# Reshaping a nanobody against a DUF1818 family protein

Target, a DUF1818 family protein from unclassified Synechococcaceae (possibly a single domain): MSPESQAQSAALKQGSGWRVGYRPARIFPALVGSDRWGAELTDSEWQAFVQGLNSLEQGMREAETHLMQGESITLEHTTDELTLTATGDPSCYQLFLQLHTGRRVEGGWDPESVLPLMQAVKALIRAG

Starting binder, a 112-residue nanobody: EVQLVESGGGLVQAGGSLRLSCVASGIIVEDNTLAWYRQPPGNERDWVATIRDHLTIKADSVKGRFTVSRDNAKNTLYLQMNSLEPEDTATYYCWDENSKIWGQGTLVTVSS

The predicted pose of the binder on its target:
């Protein structure tokens, strides 16, 4: 097993530059963030975050068939609760979260963290 | 019949802002993939930005300066243009991917 799998045996998963967790039956069941910041999300905000990651991943796949090598783009997934922004190219992009609620949290992930983060989110969704 | 009508173009000084509108009929903006393109004088039409569902995609040349959005109640697509540069001078077109229909275009001129 990888070190990341062992560190993620409970409701919290983490790796270099990212962490994500979900525990139901709380006002803020979700935690997302990096090594240096974290945001607790309501269930509604968590669902928007998951939807946003899926939307950006799919948008990057679609863009890949039309982009020149080395070309950079910006994708934004926006709902009433949050904006998720992906900047870069389909193989290497950073991610940035902006919550639109009263807490107004903002935070980003470096490109190296994005794929492992997305995989961890998918694993949390399947477990729950 | 699908129809797209752009407006909001004009003359603006470098550093200024404009908001373009594209009013649609015959389609529902919320359900379709719509885009902004621009054609600089003497050049071919270039892609600027696309909106579909909750997703927006922008060309690198306009990152941080242009924002695409829509008002579903008015069936209207917007392009908010900030920090305009003379290189942004072009006729701006709204385009619907499904119907392949273009609007008539609206001219934006950015003076130095």
């Amino acid at each position: 097993m990888s070190p990341e799998s062992q560190a993620q045996s409970a409701a919290l998963k983490q790796g270099s530059g990212w962490r994500v967790g979900y525990r139901p039956a709380r006002i803020f069941p979700a935690l997302v963030g990096s090594d240096r910041w974290g945001a607790e999300l309501t269930d509604s905000e968590w669902q928007a975050f998951v939807q946003g990651l899926n939307s950006l991943e799919q948008g990057m796949r679609e863009a890949e068939t039309h982009l020149m090598q080395g070309e950079s783009i910006t994708l934004e997934h926006t709902t009433d609760e949050l904006t998720l922004t992906a900047t870069g190219d389909p193989s290497c992009y950073q991610l940035f979260l902006q919550l639109h609620t009263g807490r107004r949290v903002e935070g980003g992930w470096d490109p190296e963290s994005v794929l492992p983060l997305m995989q961890a989110v998918k694993a949390l969704i399947r477990a729950g | 019949e699908v129809q797209l009508v752009e407006s909001g173009g004009g003359l603006v000084q470098a550093g200024g802002s404009l908001r373009l509108s594209c009013v649609a009929s015959g389609i529902i903006v919320e359900d379709n993939t719509l885009a902004w393109y621009r054609q600089p004088p003497g050049n071919e039409r270039d892609w600027v930005a696309t909106i579909r569902d909750h997703l927006t995609i922008k060309a690198d040349s306009v990152k941080g300066r242009f924002t695409v959005s829509r008002d579903n109640a008015k069936n209207t697509l917007y392009l908010q243009m900030n920090s305009l540069e003379p290189e942004d001078t072009a006729t701006y077109y709204c385009w619907d991917e499904n119907s392949k229909i273009w609007g008539q275009g609206t001219l934006v001129t950015v003076s130095s």

The site on the target spans a helical stretch from Ser55 to His66, the following loop, and a strand from Ile73 to Thr79. The nanobody's CDR2 lies along that strand, pairing backbone to backbone, while its Arg52 reaches the helix. Numbering is sequential along each chain and follows no antibody scheme.

All structures and outcomes here are computed, and none has been confirmed by experiment. The starting binder is our first lead.

## 1. Position 55

Q: What does p.Leu55Ile do in CDR2?

A: The candidate is predicted to bind worse. Binder Leu55 rests against target Leu75, but isoleucine yields no reliable pose. Both are hydrophobic, so branching nearer the backbone may be the problem.

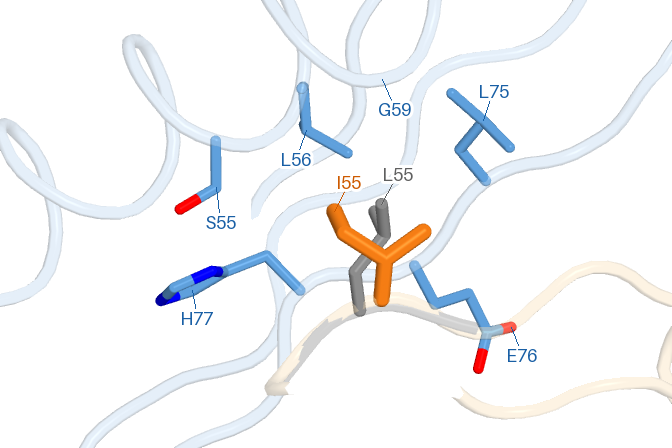
The p.Leu55Ile change near target Leu56, Leu75 and His77, with the old side chain gray, the new orange and the target blue. Only one of the repeated predictions is pictured each time, with dashes for its possible hydrogen bonds; only those that persist from model to model count as bonds in the text.

## 2. Positions 52 and 55

Q: How does p.Arg52Ser fare with p.Leu55Glu?

A: The pair ranks far lower than the current lead and cannot be placed with confidence. Serine cannot reproduce Arg52's salt bridge to target Glu62, and glutamate puts a charge where leucine met target Leu75. Either could be costly.

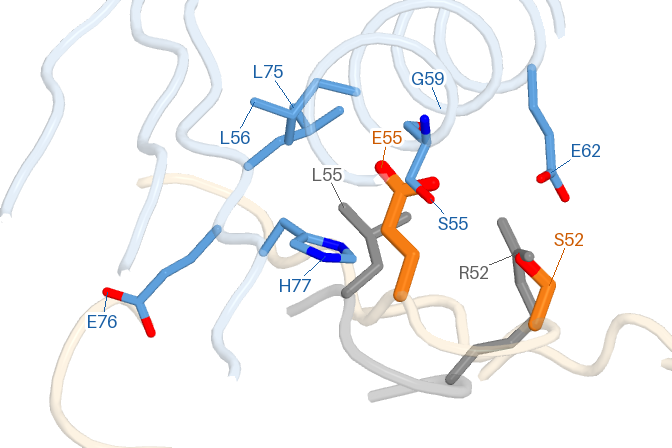
The p.Arg52Ser and p.Leu55Glu changes near target Glu62 and Leu75.

## 3. Positions 56 and 58

Q: What about p.Thr56Asn with p.Lys58Thr?

A: This is a poorer predicted binder, with an uncertain pose. In the current lead, Thr56 and Lys58 pair with the backbone of target Glu76 and Thr74, respectively, and Lys58 also forms a salt bridge with Glu76. Asparagine favors strands less than threonine does, and position 58 loses its charge, but the effects cannot be separated.

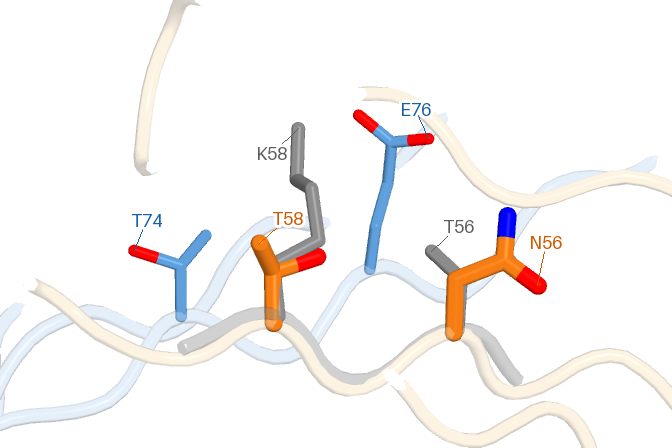
The p.Thr56Asn and p.Lys58Thr changes beside target Thr74 and Glu76.

## 4. Positions 54 and 59

Q: What happens with p.His54Arg and p.Ala59Thr?

A: The candidate outperforms in silico and becomes the current lead. Arg54 keeps histidine's hydrogen bonds to the backbone of target Thr78 and its packing on His77, though not on Thr79. Where alanine had no steady contact, Thr59 can use its hydroxyl and hydrogen-bonds to target Glu71.

Binder Asp60 also gains a hydrogen bond to target Ser72, while the Lys58 salt bridge disappears. The added polar contacts may help, but neither change can take sole credit.

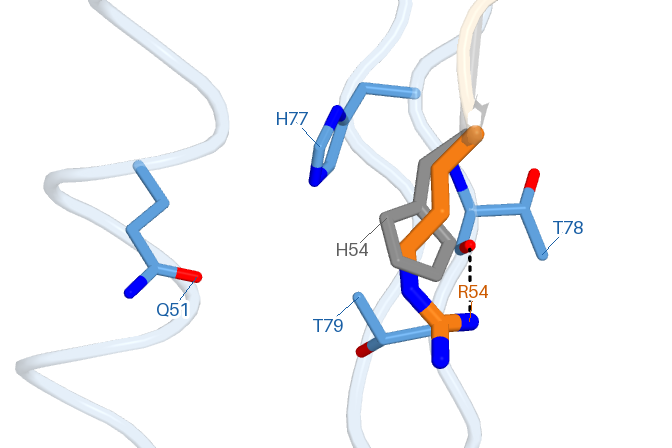
The p.His54Arg change near target His77, Thr78 and Thr79.

## 5. Position 58

Q: How does p.Lys58Ile compare?

A: It ranks lower. The backbone bond to target Thr74 survives, binder Lys63 gains contact with that threonine, and binder Arg54 packs on target Thr79. Since lysine's salt bridge is already absent from the current lead, the contacts do not explain the drop.

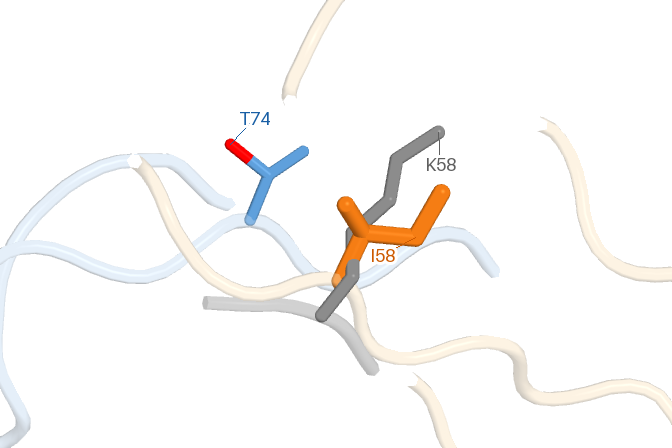
The p.Lys58Ile change beside target Thr74.

## 6. Positions 54 and 56

Q: What follows from p.Arg54Ile plus p.Thr56Val?

A: Predicted binding is much worse, and no trustworthy pose emerges. Both original residues pair with the target strand, at Thr78 and Glu76. Isoleucine and valine generally suit strands, so the lost polarity or arginine's lost reach may matter more.

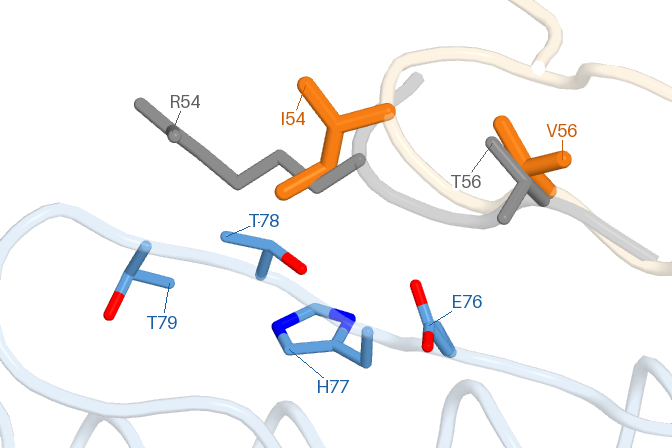
The p.Arg54Ile and p.Thr56Val variant laid onto the earlier design's pose, near target Glu76 to Thr79.

## 7. Position 52

Q: What does p.Arg52Val do alone?

A: It underperforms badly in silico, leaving the pose unresolved. Short, neutral valine cannot replace the salt bridge to target Glu62. With nothing else changed, this suggests that arginine is an anchor.

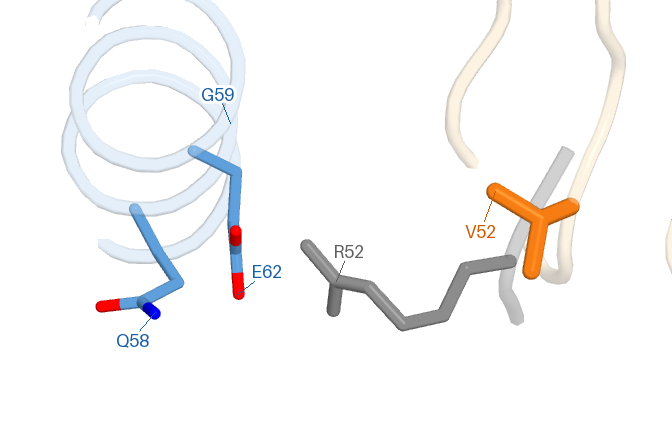
The p.Arg52Val change near target Gln58, Gly59 and Glu62.

## 8. Position 52

Q: And p.Arg52Met?

A: This candidate is predicted to bind worse, though less drastically than the valine version. Methionine trades the salt bridge for packing on target Gln58 and Glu62, and binder Leu55 picks up target His77. Binder Glu97, in CDR3, now sits near the similarly negative Glu62. Length seems to rescue some contact without replacing the positive charge.

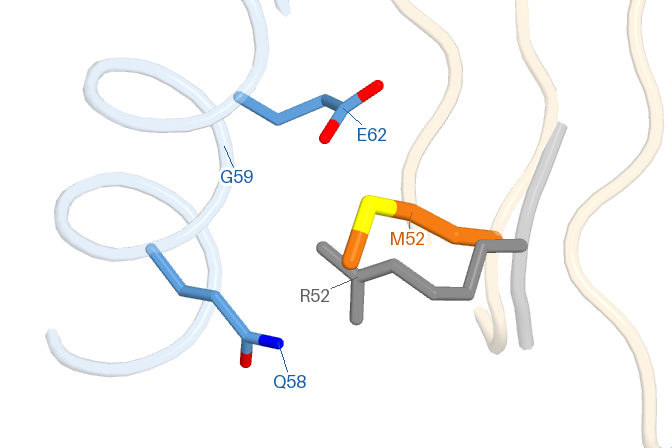
The p.Arg52Met change near target Gln58, Gly59 and Glu62.

## 9. Positions 52 and 55

Q: Where do p.Arg52Leu and p.Leu55Gly leave the design?

A: It ranks far lower, without a dependable pose. Leucine offers target Glu62 no charge, while glycine leaves no side chain to meet target Leu75 and may loosen CDR2.

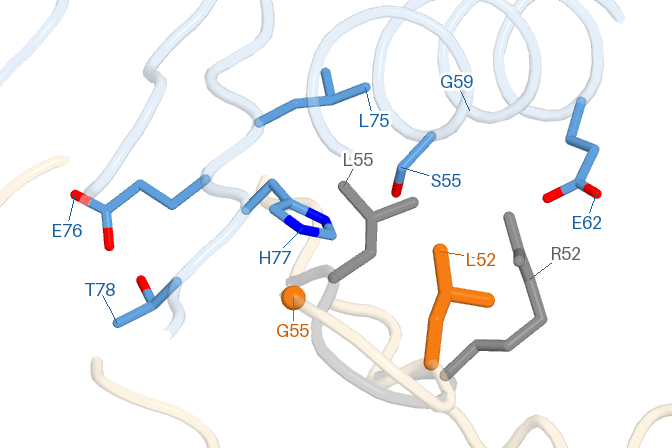
The p.Arg52Leu and p.Leu55Gly variant laid onto the earlier design's pose, near target Glu62 and Leu75.

## 10. Position 54

Q: What is the effect of p.Arg54Tyr?

A: The result is a much poorer predicted binder, whose placement is uncertain. Arg54 lies against target His77 and pairs with Thr78. The starting histidine is accommodated here, so a ring alone is unlikely to be the obstacle; tyrosine's larger one may fit less easily.

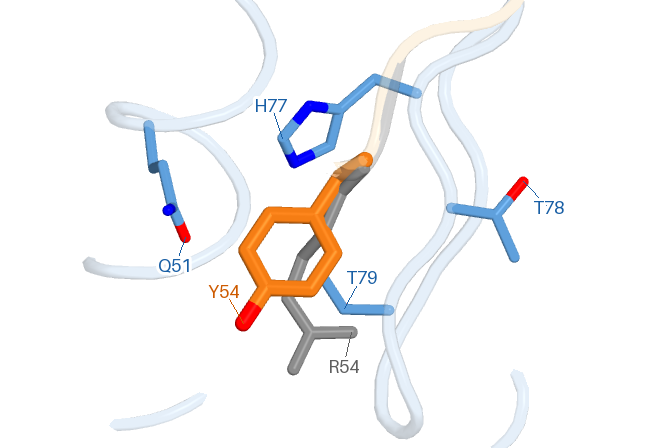
The p.Arg54Tyr change near target Gln51, His77, Thr78 and Thr79.

## 11. Positions 52 and 55

Q: How do p.Arg52Gly and p.Leu55Asn perform together?

A: They underperform by a wide margin in silico, and no convincing complex forms. Glycine removes the partner for target Glu62, and asparagine offers a polar amide to the hydrophobic target Leu75. Both losses plausibly contribute.

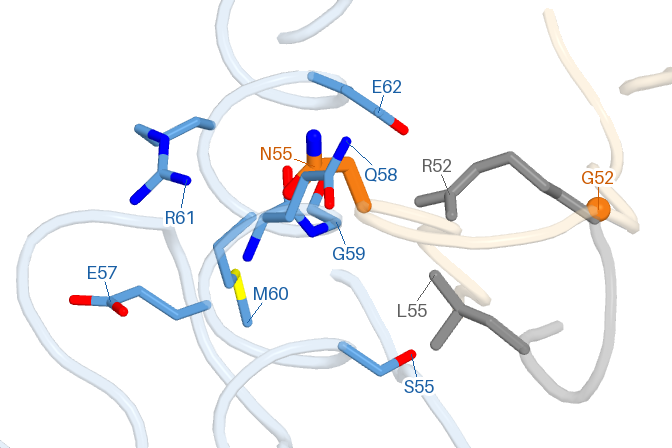
The p.Arg52Gly and p.Leu55Asn variant laid onto the earlier design's pose, near target Ser55, Gly59 and Glu62.

## 12. Position 57

Q: What comes of p.Ile57Met?

A: The candidate is predicted to bind better and takes over as the current lead. Isoleucine packs on target Leu75; methionine keeps that contact and also reaches Gly59 on the target helix. Glycine has no side chain, so it probably leaves room that a long, flexible residue can fill.

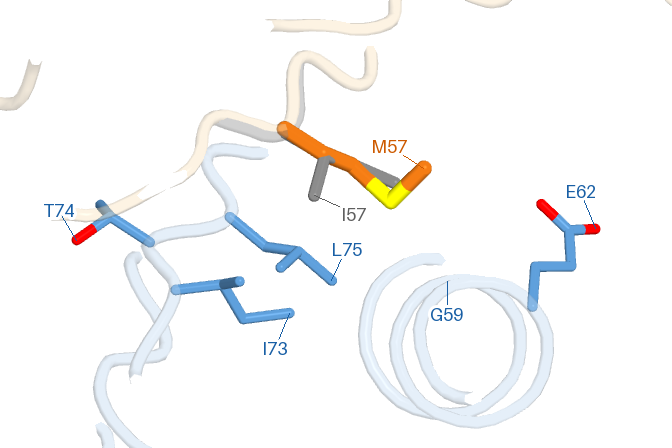
The p.Ile57Met change near target Gly59, Ile73 and Leu75.

## 13. Position 57

Q: How does p.Met57Val fare at the same spot?

A: It ranks far lower. Valine touches target Ile73 and Leu75 but loses Gly59. Binder Trp47 also loses target His66, and binder Asp60 loses Ile73 and its bond to the Thr74 backbone. Methionine, isoleucine and valine rank in order of reach, suggesting that this position needs length as well as hydrophobicity.

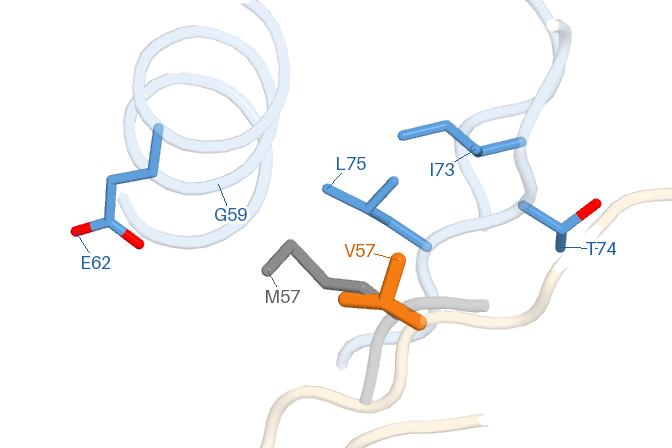
The p.Met57Val change near target Gly59, Ile73 and Leu75.

## 14. Positions 54 and 58

Q: What about combining p.Arg54Glu with p.Lys58Leu?

A: The combination underperforms in silico. Both positions keep their backbone pairing, and Glu54 packs on target His77 and Thr78 where arginine met His77 and Thr79. Binder Asp60, however, loses contacts along target Ser72 to Thr74. Removing positive charges and adding a negative one may suit this glutamate-bearing site poorly.

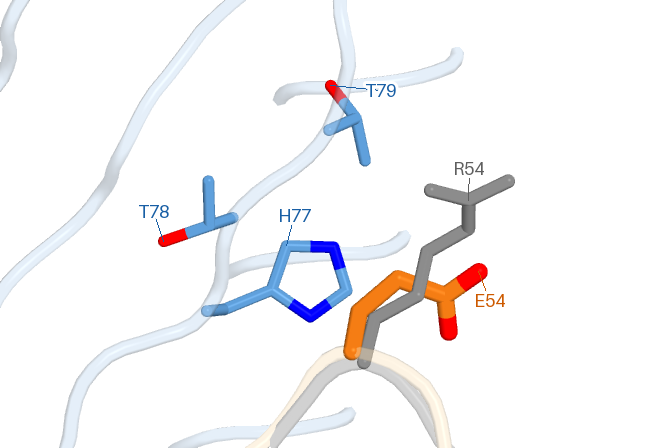
The p.Arg54Glu change near target His77, Thr78 and Thr79.

## 15. Positions 50 and 97

Q: What do p.Thr50Ala in CDR2 and p.Glu97Tyr in CDR3 do?

A: They give a better predicted binder, which becomes the current lead. Ala50 gives up threonine's glancing contact with target His66, while Tyr97 brushes that histidine where glutamate had no steady partner. Binder Trp47 gains target Leu67, Leu55 gains His77, and the Thr59 bond to Glu71, which had lapsed, returns.

Removing a negative charge near target Glu62 may help, as may the extra packing, but neither change is tested alone.

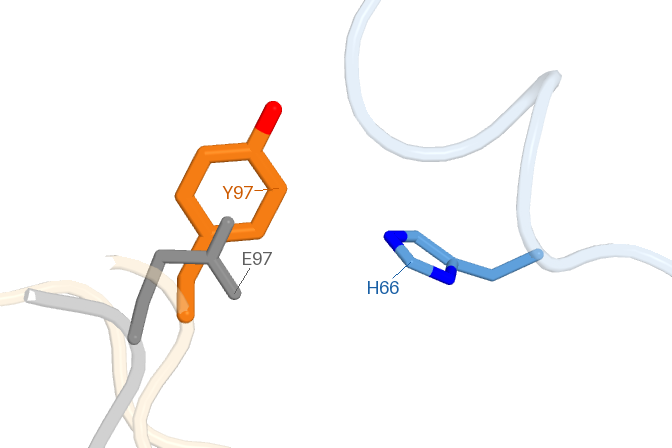
The p.Glu97Tyr change beside target His66.

## 16. Positions 54 and 55

Q: How do p.Arg54Tyr and p.Leu55Ile behave in this newer background?

A: The candidate is predicted to bind much worse, in line with each change's earlier result. Tyr54 retains arginine's contacts with target His77 and Thr78, while Ile55 keeps Leu75 but swaps His77 for Leu56. So small a shift does not readily explain so large a drop.

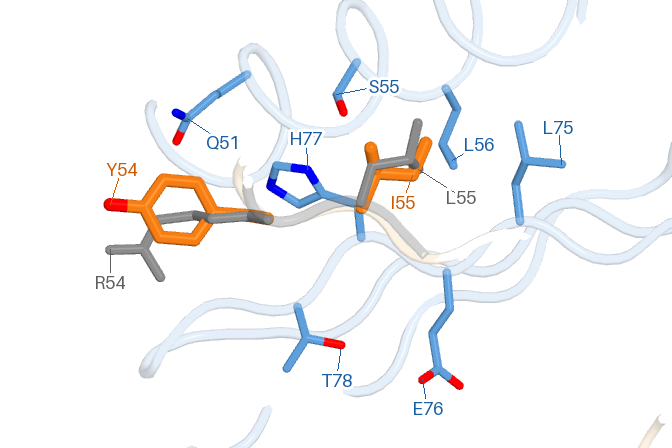
The p.Arg54Tyr and p.Leu55Ile changes near target Leu56, Leu75, His77 and Thr78.

## 17. Positions 52 and 56

Q: What happens with p.Arg52Asn and p.Thr56His?

A: The pair ranks far lower. Asn52 only grazes target Glu62, with no salt bridge, while His56 preserves the backbone bond to Glu76. Binder Arg54 and Leu55 gain target Ser55, but Arg54 loses its pairing with Thr78, Met57 loses Gly59, and Trp95 loses His66. The interface appears to shift, perhaps because its charged anchor is gone.

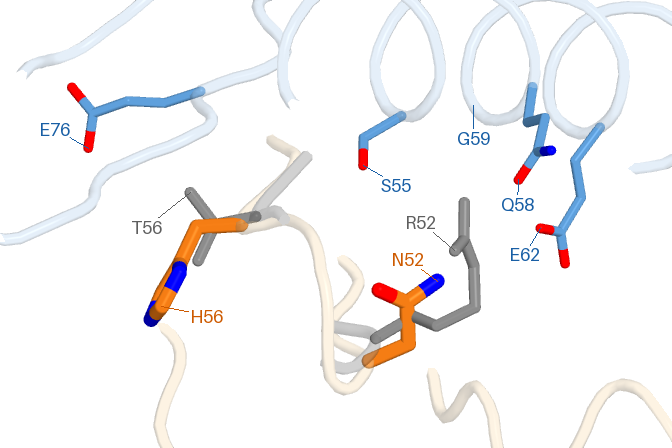
The p.Arg52Asn and p.Thr56His changes near target Ser55, Glu62 and Glu76.

## What this target wants

The best design is candidate 15, carrying p.Thr50Ala, p.His54Arg, p.Ile57Met, p.Ala59Thr and p.Glu97Tyr. It ranks far higher than the start, with a confidently predicted interface.

Final sequence: EVQLVESGGGLVQAGGSLRLSCVASGIIVEDNTLAWYRQPPGNERDWVAAIRDRLTMKTDSVKGRFTVSRDNAKNTLYLQMNSLEPEDTATYYCWDYNSKIWGQGTLVTVSS

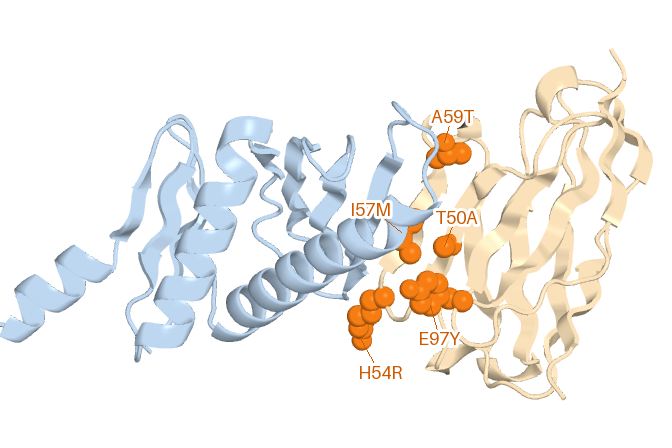
The final complex, with the target pale blue, the binder pale orange and side chains that differ from the start as orange spheres.

The predictions favor a binder that pairs with the target strand, using Arg54, Thr56 and Lys58 opposite target Thr78, Glu76 and Thr74. Although these are backbone bonds, side chains still matter, and polar or positive ones fare best among those tried. Binder Thr59, Asp60 and Lys63 add hydrogen bonds along target Glu71 to Thr74.

Toward the helix, the predictions favor long, positive Arg52 against target Glu62. Target Leu75 is best served by leucine at binder position 55 and by methionine at 57, which also reaches target Gly59. Aromatic binder residues complete the interface: Tyr37 and Trp95 meet target His66, and Trp47 covers Leu67 and Ile73.

The predictions argue against neutral residues at binder position 52, tyrosine at 54, isoleucine at 55 or 58, and a short side chain at 57. Added negative charge also looks unfavorable, although that evidence comes only from paired changes.